Mutating a minibinder against a Pseudomonas GNAT acetyltransferase

An arginine on an accessible β-strand was the landmark of this site, offering a binder both a backbone to pair with and a long side chain with a charged tip. It belonged to the target, an acetyltransferase (GNAT) family protein from Pseudomonas, and the binder was a 93-residue miniprotein. Every binding outcome here was computed from the interface of a predicted structure, and nothing was measured.

Target sequence: MRSQCGSGLAREGGGSVTHELAGPPPSRASRVVAPPRPQLSRNAQAMTMEDLEQIVDSECSDLLVVRAAGGGSILGALTLIHFRIPTGIRAWIEDVVVDASARGQGVGKALIQAAIEKSQNLRARTLDLTSNPDREPAHRLYEGAGFSVRTTKVYRHIK

Starting binder: DDDDDNVLELELIRKNKVPVVMSISPVGDGDDDDDDDIRVVFFNFFSLLKKKEKKANSKKEREKREKLLKDILDFFNSDEVRKLLKEINGDDQ

Co-folded model of the target and the binder:
């Protein structure tokens, strides 16, 4: 049953990949030029319309946005990932961002509450997210919305 | 009636469908006294989604959807959002 979510992508963004390793290993030692820098941040490609359409077209993703009324600017966004596994439906919040000009207007709270309600509508057994330890305002938002810290480790495959 | 100054729109974006839009009142981040108002709005929103989904069949509706997608793309590609996403996803240096 591949039809709704694409079989290999159920964990896209849902793997809590915000734990960061120290920068990648140097690619070479024999060069005269400056040592290579990690390319991840320098190669962060601009999202294409095709990339966005894949998110919107996926049955495993819901993209939530907040904008000013009347078709105004986008003020914030949240991606809700949800997928079925043998133990039920799991949901993950990914990429919660709020424009700096819109902070303090309840945009983040609205996005998080909408994601919670959507996950309940989907009958997800769990709703999870990860957050870097340094993002304290986000932590207050999440804890105020009823999230609690887990002790589960996240492992990233290193190439 | 002066709520136009503070009205925000929450939109659920779906393939080939008219976005469902709901107005929300700003309540400030991190204030715990406002949770009940937020929950009431969102409960009604998703109940309405089950009943009101429309396909975007007209040229005008498709063009409105395409503009919305372009506005979302520009948001994600803005310098500020790209920086935030890099921080969230743990990219250093």
């Amino acid at each position: 049953m591949r039809s709704q979510c694409g079989s290999g992508l159920a964990r896209e963004g849902g793997g809590s990949v915000t734990h960061e390793l120290a920068g990648p290993p140097p690619s070479r030692a024999s060069r005269v030029v400056a040592p290579p820098r990690p390319q991840l941040s320098r190669n962060a490609q601009a999202m294409t319309m095709e990339d966005l359409e894949q998110i919107v077209d996926s049955e495993c993703s819901d993209l939530l946005v907040v904008r000013a009324a009347g078709g105004g600017s986008i003020l914030g966004a949240l991606t809700l990932i949800h997928f079925r596994i043998p133990t039920g439906i799991r949901a993950w919040i990914e990429d919660v961002v709020v424009d700096a000009s819109a902070r303090g207007q309840g945009v983040g709270k609205a996005l998080i509450q909408a994601a919670i309600e959507k996950s309940q509508n989907l009958r997800a057994r769990t709703l999870d997210l990860t957050s870097n330890p340094d993002r304290e305002p986000a932590h207050r938002l999440y804890e105020g919305a009823g999230f609690s810290v887990r002790t589960t480790k996240v492992y990233r495959h290193i190439k | 009636d002066d709520d136009d100054d503070n009205v925000l729109e929450l939109e659920l974006i779906r393939k080939n469908k008219v976005p469902v839009v709901m107005s929300i009142s700003p309540v400030g981040d991190g204030d715990d006294d406002d949770d009940d108002d937020i929950r009431v709005v969102f409960f009604n929103f998703f109940s309405l989604l089950k009943k009101k989904e429309k396909k975007a069949n007209s040229k005008k509706e498709r063009e409105k959807r395409e503009k919305l997608l372009k506005d979302i793309l520009d948001f994600f590609n803005s310098d500020e959002v790209r920086k935030l996403l890099k921080e969230i996803n743990g990219d250093d240096q």

In the starting model, the binder's first strand paired with the target strand carrying that arginine, R67. Binder helix 2 laid I38, F42 and F46 along the target helix from K109 to K118. Helix 3 covered a hydrophobic patch around target M47, L52 and I74, and helix 4 reached target D95 and V97. Each step mutated the incumbent, the best design up to that point.

Step 1. Bearing F46→M in helix 2, the binder was predicted to bind with about the same strength. The phenylalanine had rested against target A114, E117 and K118, whereas methionine kept only E117. Binder F45 came into contact with target A114 and E117, which may have made up the difference. The starting design remained the incumbent.

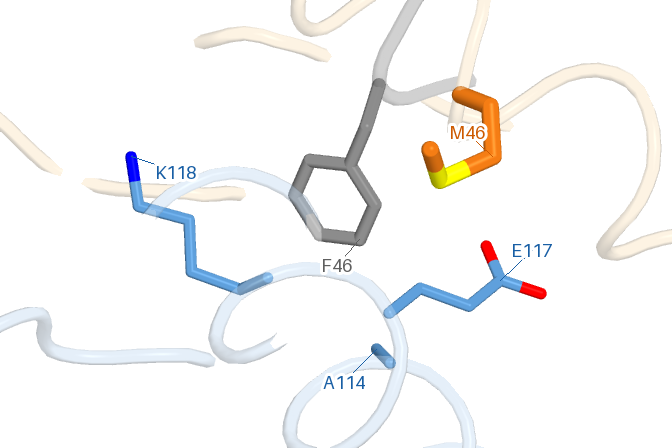
F46→M beside target A114, E117 and K118, with the old side chain gray, the new one orange and target residues blue. Here and below, any dashes link polar atoms that lie close in one sampled model; the discussion ignores those that don't recur across predictions.

Step 2. For E11→L in strand 1, the predicted change in binding was a large increase. The glutamate had formed a salt bridge with target R67. Leucine kept the backbone hydrogen bond to target V65 and lay against both V65 and R67. An arginine has a hydrocarbon stem, and covering it along with the valine was probably worth more than an exposed ion pair. Binder L8 also gained contact with target V107. This design became the incumbent.

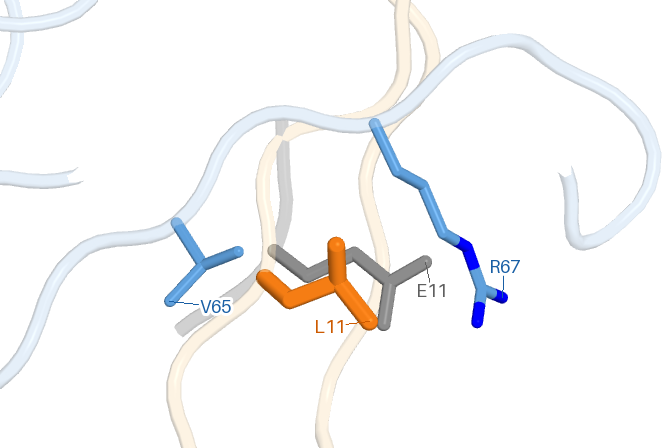
E11→L with target V65 and R67.

Step 3. Predicted affinity after F42→M, F76→P and L84→F was greatly reduced. M42 in helix 2 and F84 in helix 4 kept their predecessors' partners. In helix 3, however, F76 had nestled among target M47, L63 and A77, and proline only grazed M47. Since proline also strains a helix, it was the likeliest culprit, though it was not tested alone. The incumbent stood.

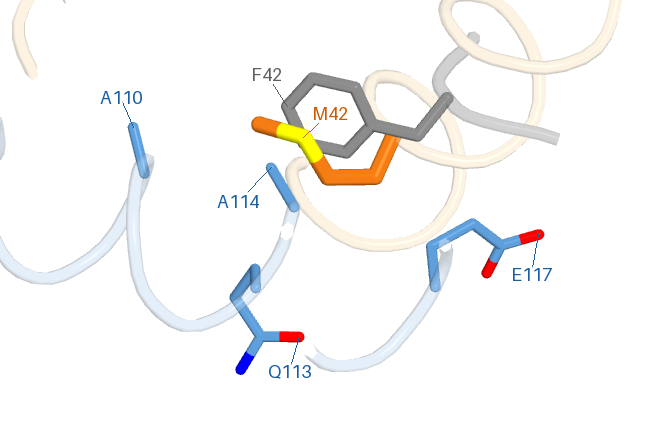
F42→M with target A110, Q113, A114 and E117.

Step 4. In the variant with L11→Q, F75→K and D79→H, modelled recognition of the target was far poorer than in the incumbent. Q11 kept the backbone pairing but gave up leucine's contacts with target V65 and R67. In helix 3, K75 still reached target I74 and formed a salt bridge with target D99, but left L75, G76 and V97, which the ring had covered on the target. Binder position 79 made no steady contact either way. Lost hydrophobic packing plausibly explained the drop, and nothing was kept.

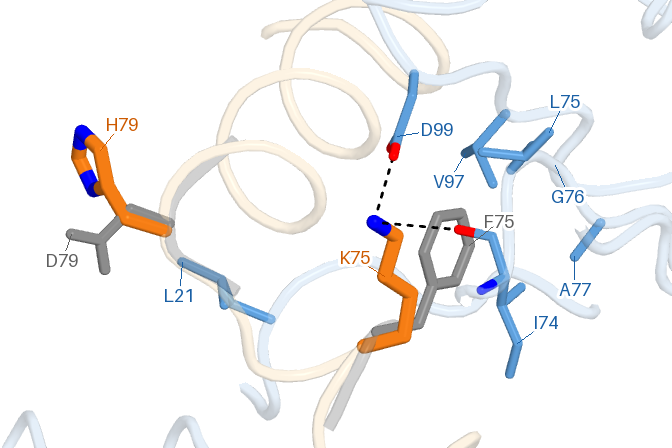
F75→K and D79→H, with target residues including I74, L75, G76, V97 and D99.

Step 5. Bearing P26→K, F43→K and D92→E, the binder was predicted to bind more strongly. The loop proline had only brushed target Q105, while K26 lay against it and made a hydrogen bond. Position 43 in helix 2 stayed at the fringe of target E117, although lysine suited that acid in charge, and position 92 in the tail stayed free. The loop contact was the most visible gain, but the credit could not be divided. All three mutations entered the incumbent.

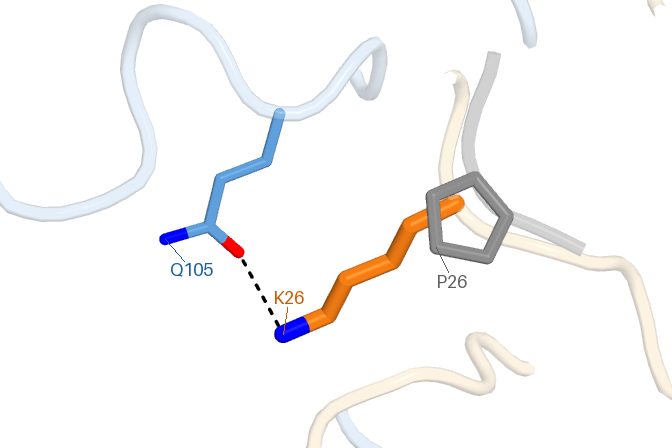
P26→K with target Q105.

Step 6. For F46→W, the computed change in binding was a decrease. Tryptophan met the same target residues as phenylalanine had in this background: A114, E117, K118 and N121. Elsewhere, binder K26 lost its hydrogen bond to target Q105. The local contacts did not explain the result, though the larger ring may have fitted less comfortably. F46 was retained.

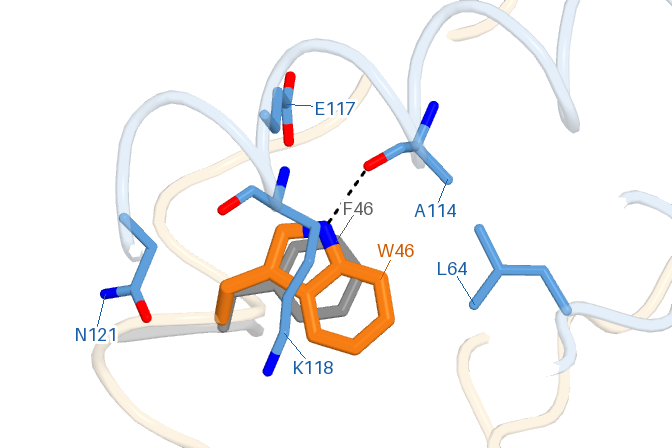
F46→W with target L64, A114, E117, K118 and N121.

Step 7. Expected affinity after F46→L, D71→A and L73→G was reduced. L46 held only target E117 out of the ring's former partners, and position 71 remained marginal to target I74. In helix 3, L73 had covered target M47, T48, M49 and L52, whereas glycine scarcely reached L52. The binder also shifted on the target. Trimming hydrophobic side chains on both helices probably loosened its seating, and glycine may have weakened helix 3 itself. The incumbent was unchanged.

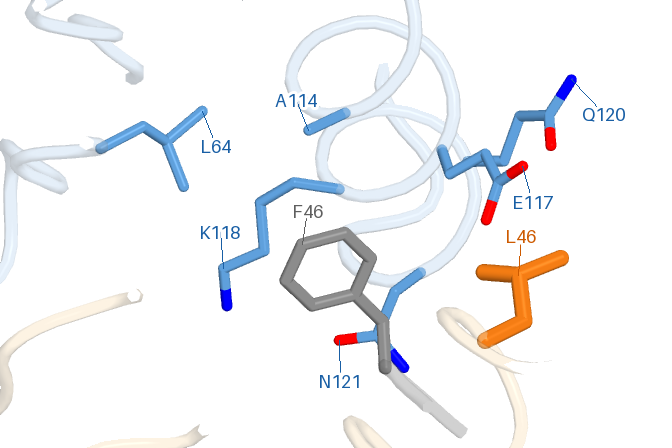
F46→L with target residues including A114, E117, K118 and N121.

Step 8. In the variant with L12→P, F46→W and D91→L, predicted recognition was far poorer than in the incumbent. The binder moved, and position 12 left target D62 for Q4 and E59. W46 had no lasting contact, L91 gave up the aspartate's salt bridge to target R156, and binder V7 lost its backbone pairing with target A69. Proline lacks an amide hydrogen and fits poorly within a strand, so it may have started the rearrangement. The variant was dropped.

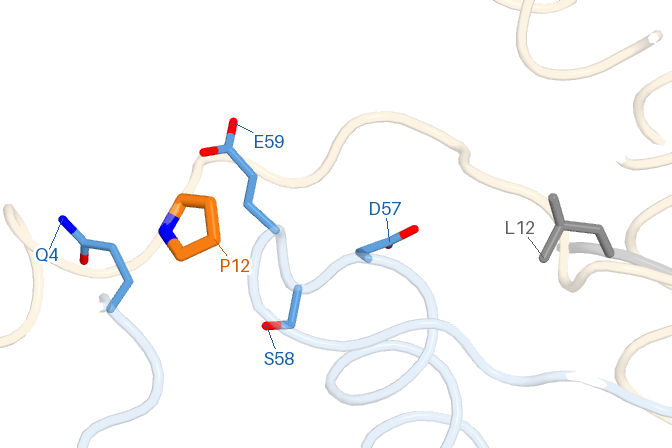
L12→P, with the old binder laid onto the new pose, beside target Q4, D57, S58 and E59.

Step 9. Bearing F42→V, E87→R and D91→L, the binder was predicted to bind more tightly. V42 lost target A110 but kept Q113, A114 and E117. In helix 4, R87 preserved a backbone hydrogen bond to target N132 and added a salt bridge to target D134, a partner that glutamate would tend to repel. L91 traded the salt bridge with target R156 for a backbone hydrogen bond to target N43. Binder I13 regained backbone pairing with target L63, while K26 lost its hydrogen bond, which was apparently dispensable. No single mutation could be credited, and all three were carried forward.

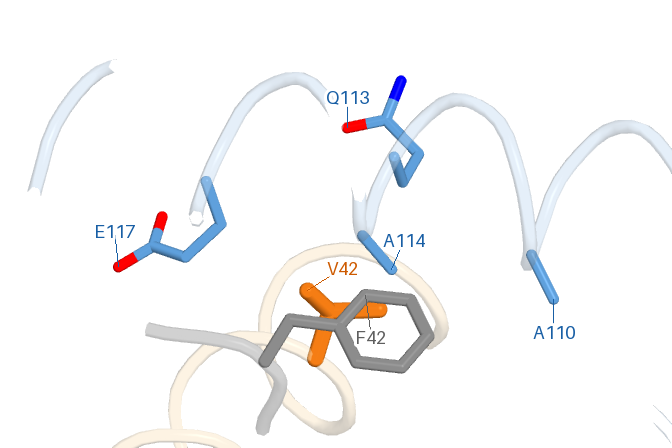
F42→V with target A110, Q113, A114 and E117.

Step 10. For G28→S, I38→L and V81→I, there was essentially no predicted change in binding. Loop position 28 lost its faint contact with target G104 and K109. L38 added target A110 to its existing partners K109 and Q113, and I81 in helix 4 sat more firmly against target V97. These conservative swaps added contact without a net benefit, so the incumbent stayed.

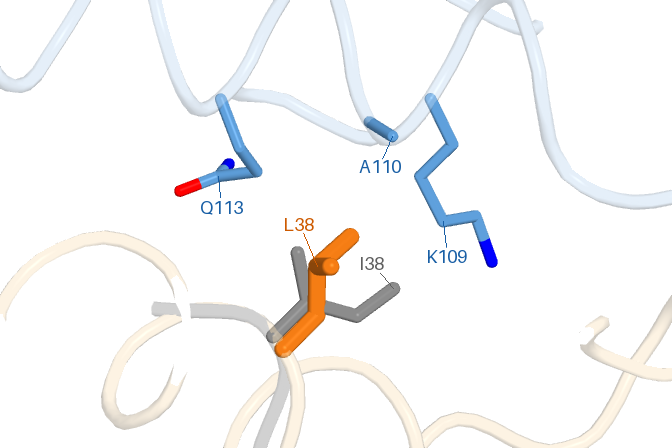
I38→L with target K109, A110 and Q113.

Step 11. Predicted affinity after F46→W, now alone in the V42 background, was reduced. Tryptophan kept target A114, E117 and K118, extended to target D62 and L64, and hydrogen-bonded to the A114 backbone. However, binder L10 lost target A114, and binder I13 lost its pairing and packing with target L63. The bulkier ring seemed to win its contacts at the expense of the neighbouring strand. It was not kept.

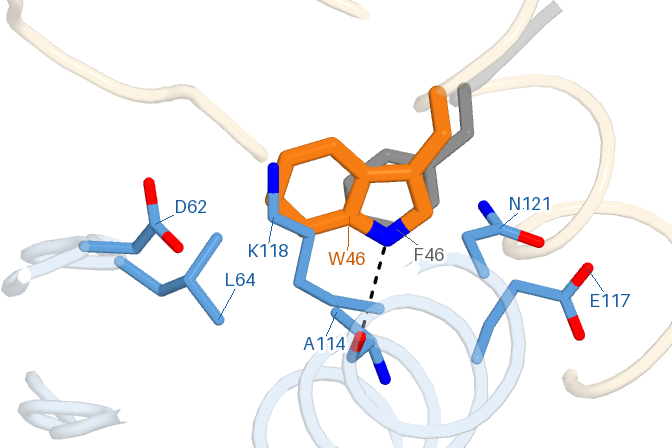
F46→W with target D62, L64, A114, E117, K118 and N121.

Step 12. In the R82→H variant, modelled recognition was about equal to that of the incumbent. This helix 4 arginine had only skimmed the target loop from N43 to A46, and histidine just reached target Q45. There was presumably little to lose at so peripheral a position. R82 remained.

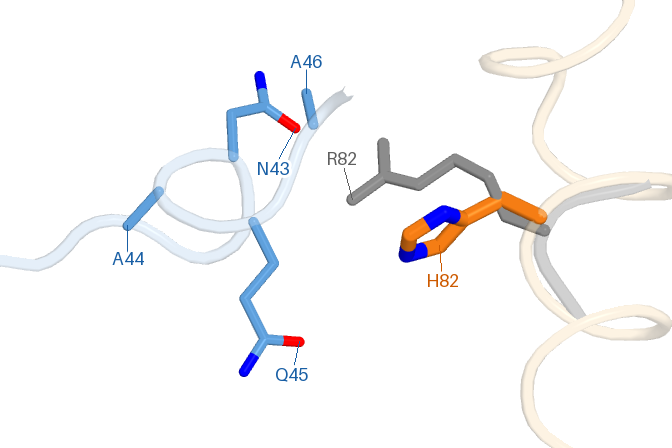
R82→H with target N43, A44, Q45 and A46.

Step 13. Bearing V7→M, V27→K and K43→R, the binder was expected to bind with much the same strength. M7 exchanged packing against target A69 for a backbone hydrogen bond with it. Loop position 27 held target Q105 and G106 through its backbone, which probably explained its tolerance of a very different side chain. R43 stayed against target E117 but lacked the salt bridge that K43 had by then acquired. The incumbent was retained.

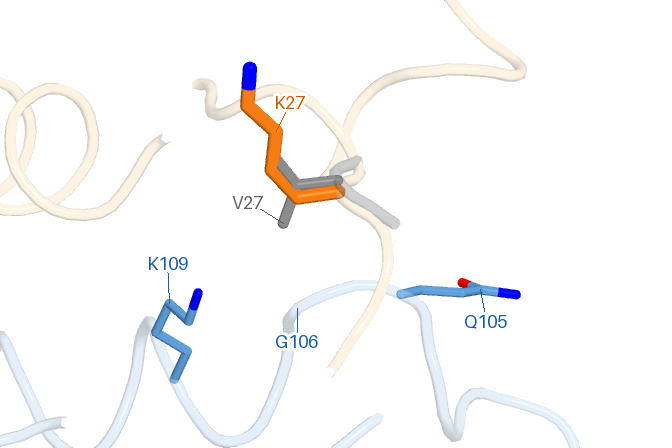
V27→K with target Q105, G106 and K109.

Step 14. For S23→R, R39→K and F46→W, the predicted change in binding was a decrease. R23 in strand 2 came just within reach of target A69, and K39 in helix 2 lost a slight contact with target Q113. W46 again spread onto target D62 and L64, and again binder L10 lost target A114 and binder I13 its pairing with target L63. The resemblance to step 11 pointed to the tryptophan. None of these mutations was adopted.

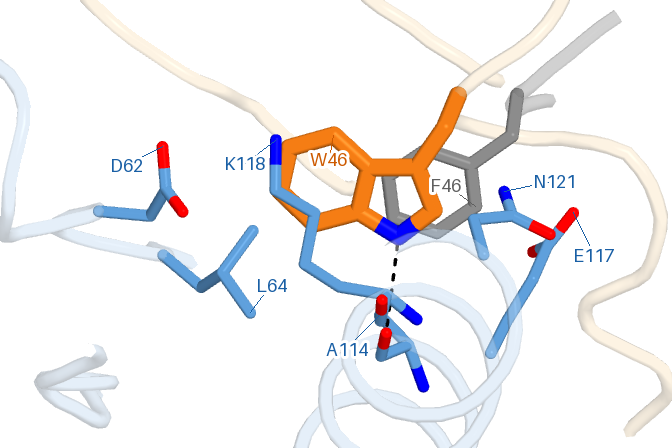
F46→W among target D62, L64, A114, E117, K118 and N121.

Step 15. Computed affinity after L12→I, F46→Y and N89→R was sharply reduced. The binder shifted, leaving I12 only loosely near target D62 and L64. Y46 left target A114, E117 and K118 for N121. In helix 4, R89 lost the asparagine's hydrogen bonds to target D95 and R156. With the strand and both helices disturbed together, the blame could not be assigned, and the incumbent stood.

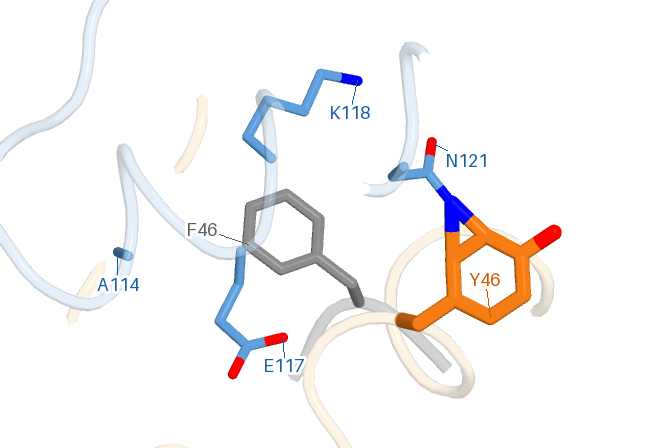
F46→Y with target A114, E117, K118 and N121.

The best design was the incumbent from step 9, carrying E11→L, P26→K, F42→V, F43→K, E87→R, D91→L and D92→E. Its interface was modelled with confidence, and it was predicted to bind far better than the starting design.

Final binder: DDDDDNVLELLLIRKNKVPVVMSISKVGDGDDDDDDDIRVVVKNFFSLLKKKEKKANSKKEREKREKLLKDILDFFNSDEVRKLLKRINGLEQ

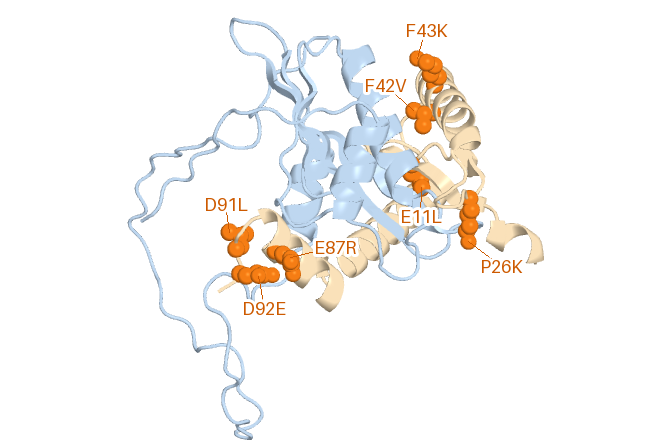
The final complex, with the target pale blue, the binder pale orange and side chains that differ from the start as orange spheres.

The predictions favored a binder whose first strand paired with target L63 to R67, with leucine at binder position 11 against the arginine. That was the only gain traced to a single mutation. At binder position 46, facing target A114, E117 and K118, they favored a moderately sized hydrophobic group: phenylalanine served, methionine matched it in the starting background, and tryptophan did worse even when it touched more of the target. Large hydrophobic residues at binder positions 73, 75 and 76 appeared to carry helix 3, although that evidence came from combined mutations.

Around this core, the favored designs placed binder K26 by target Q105, K43 by target E117 and R87 by target D134, and kept N89 bonded to target D95. Binder positions 7, 27, 28, 38, 42, 81 and 82 accepted some change. The predictions argued against proline in the pairing strand or helix 3, against glycine or polar residues in place of the hydrophobic anchors, and against extra bulk at position 46.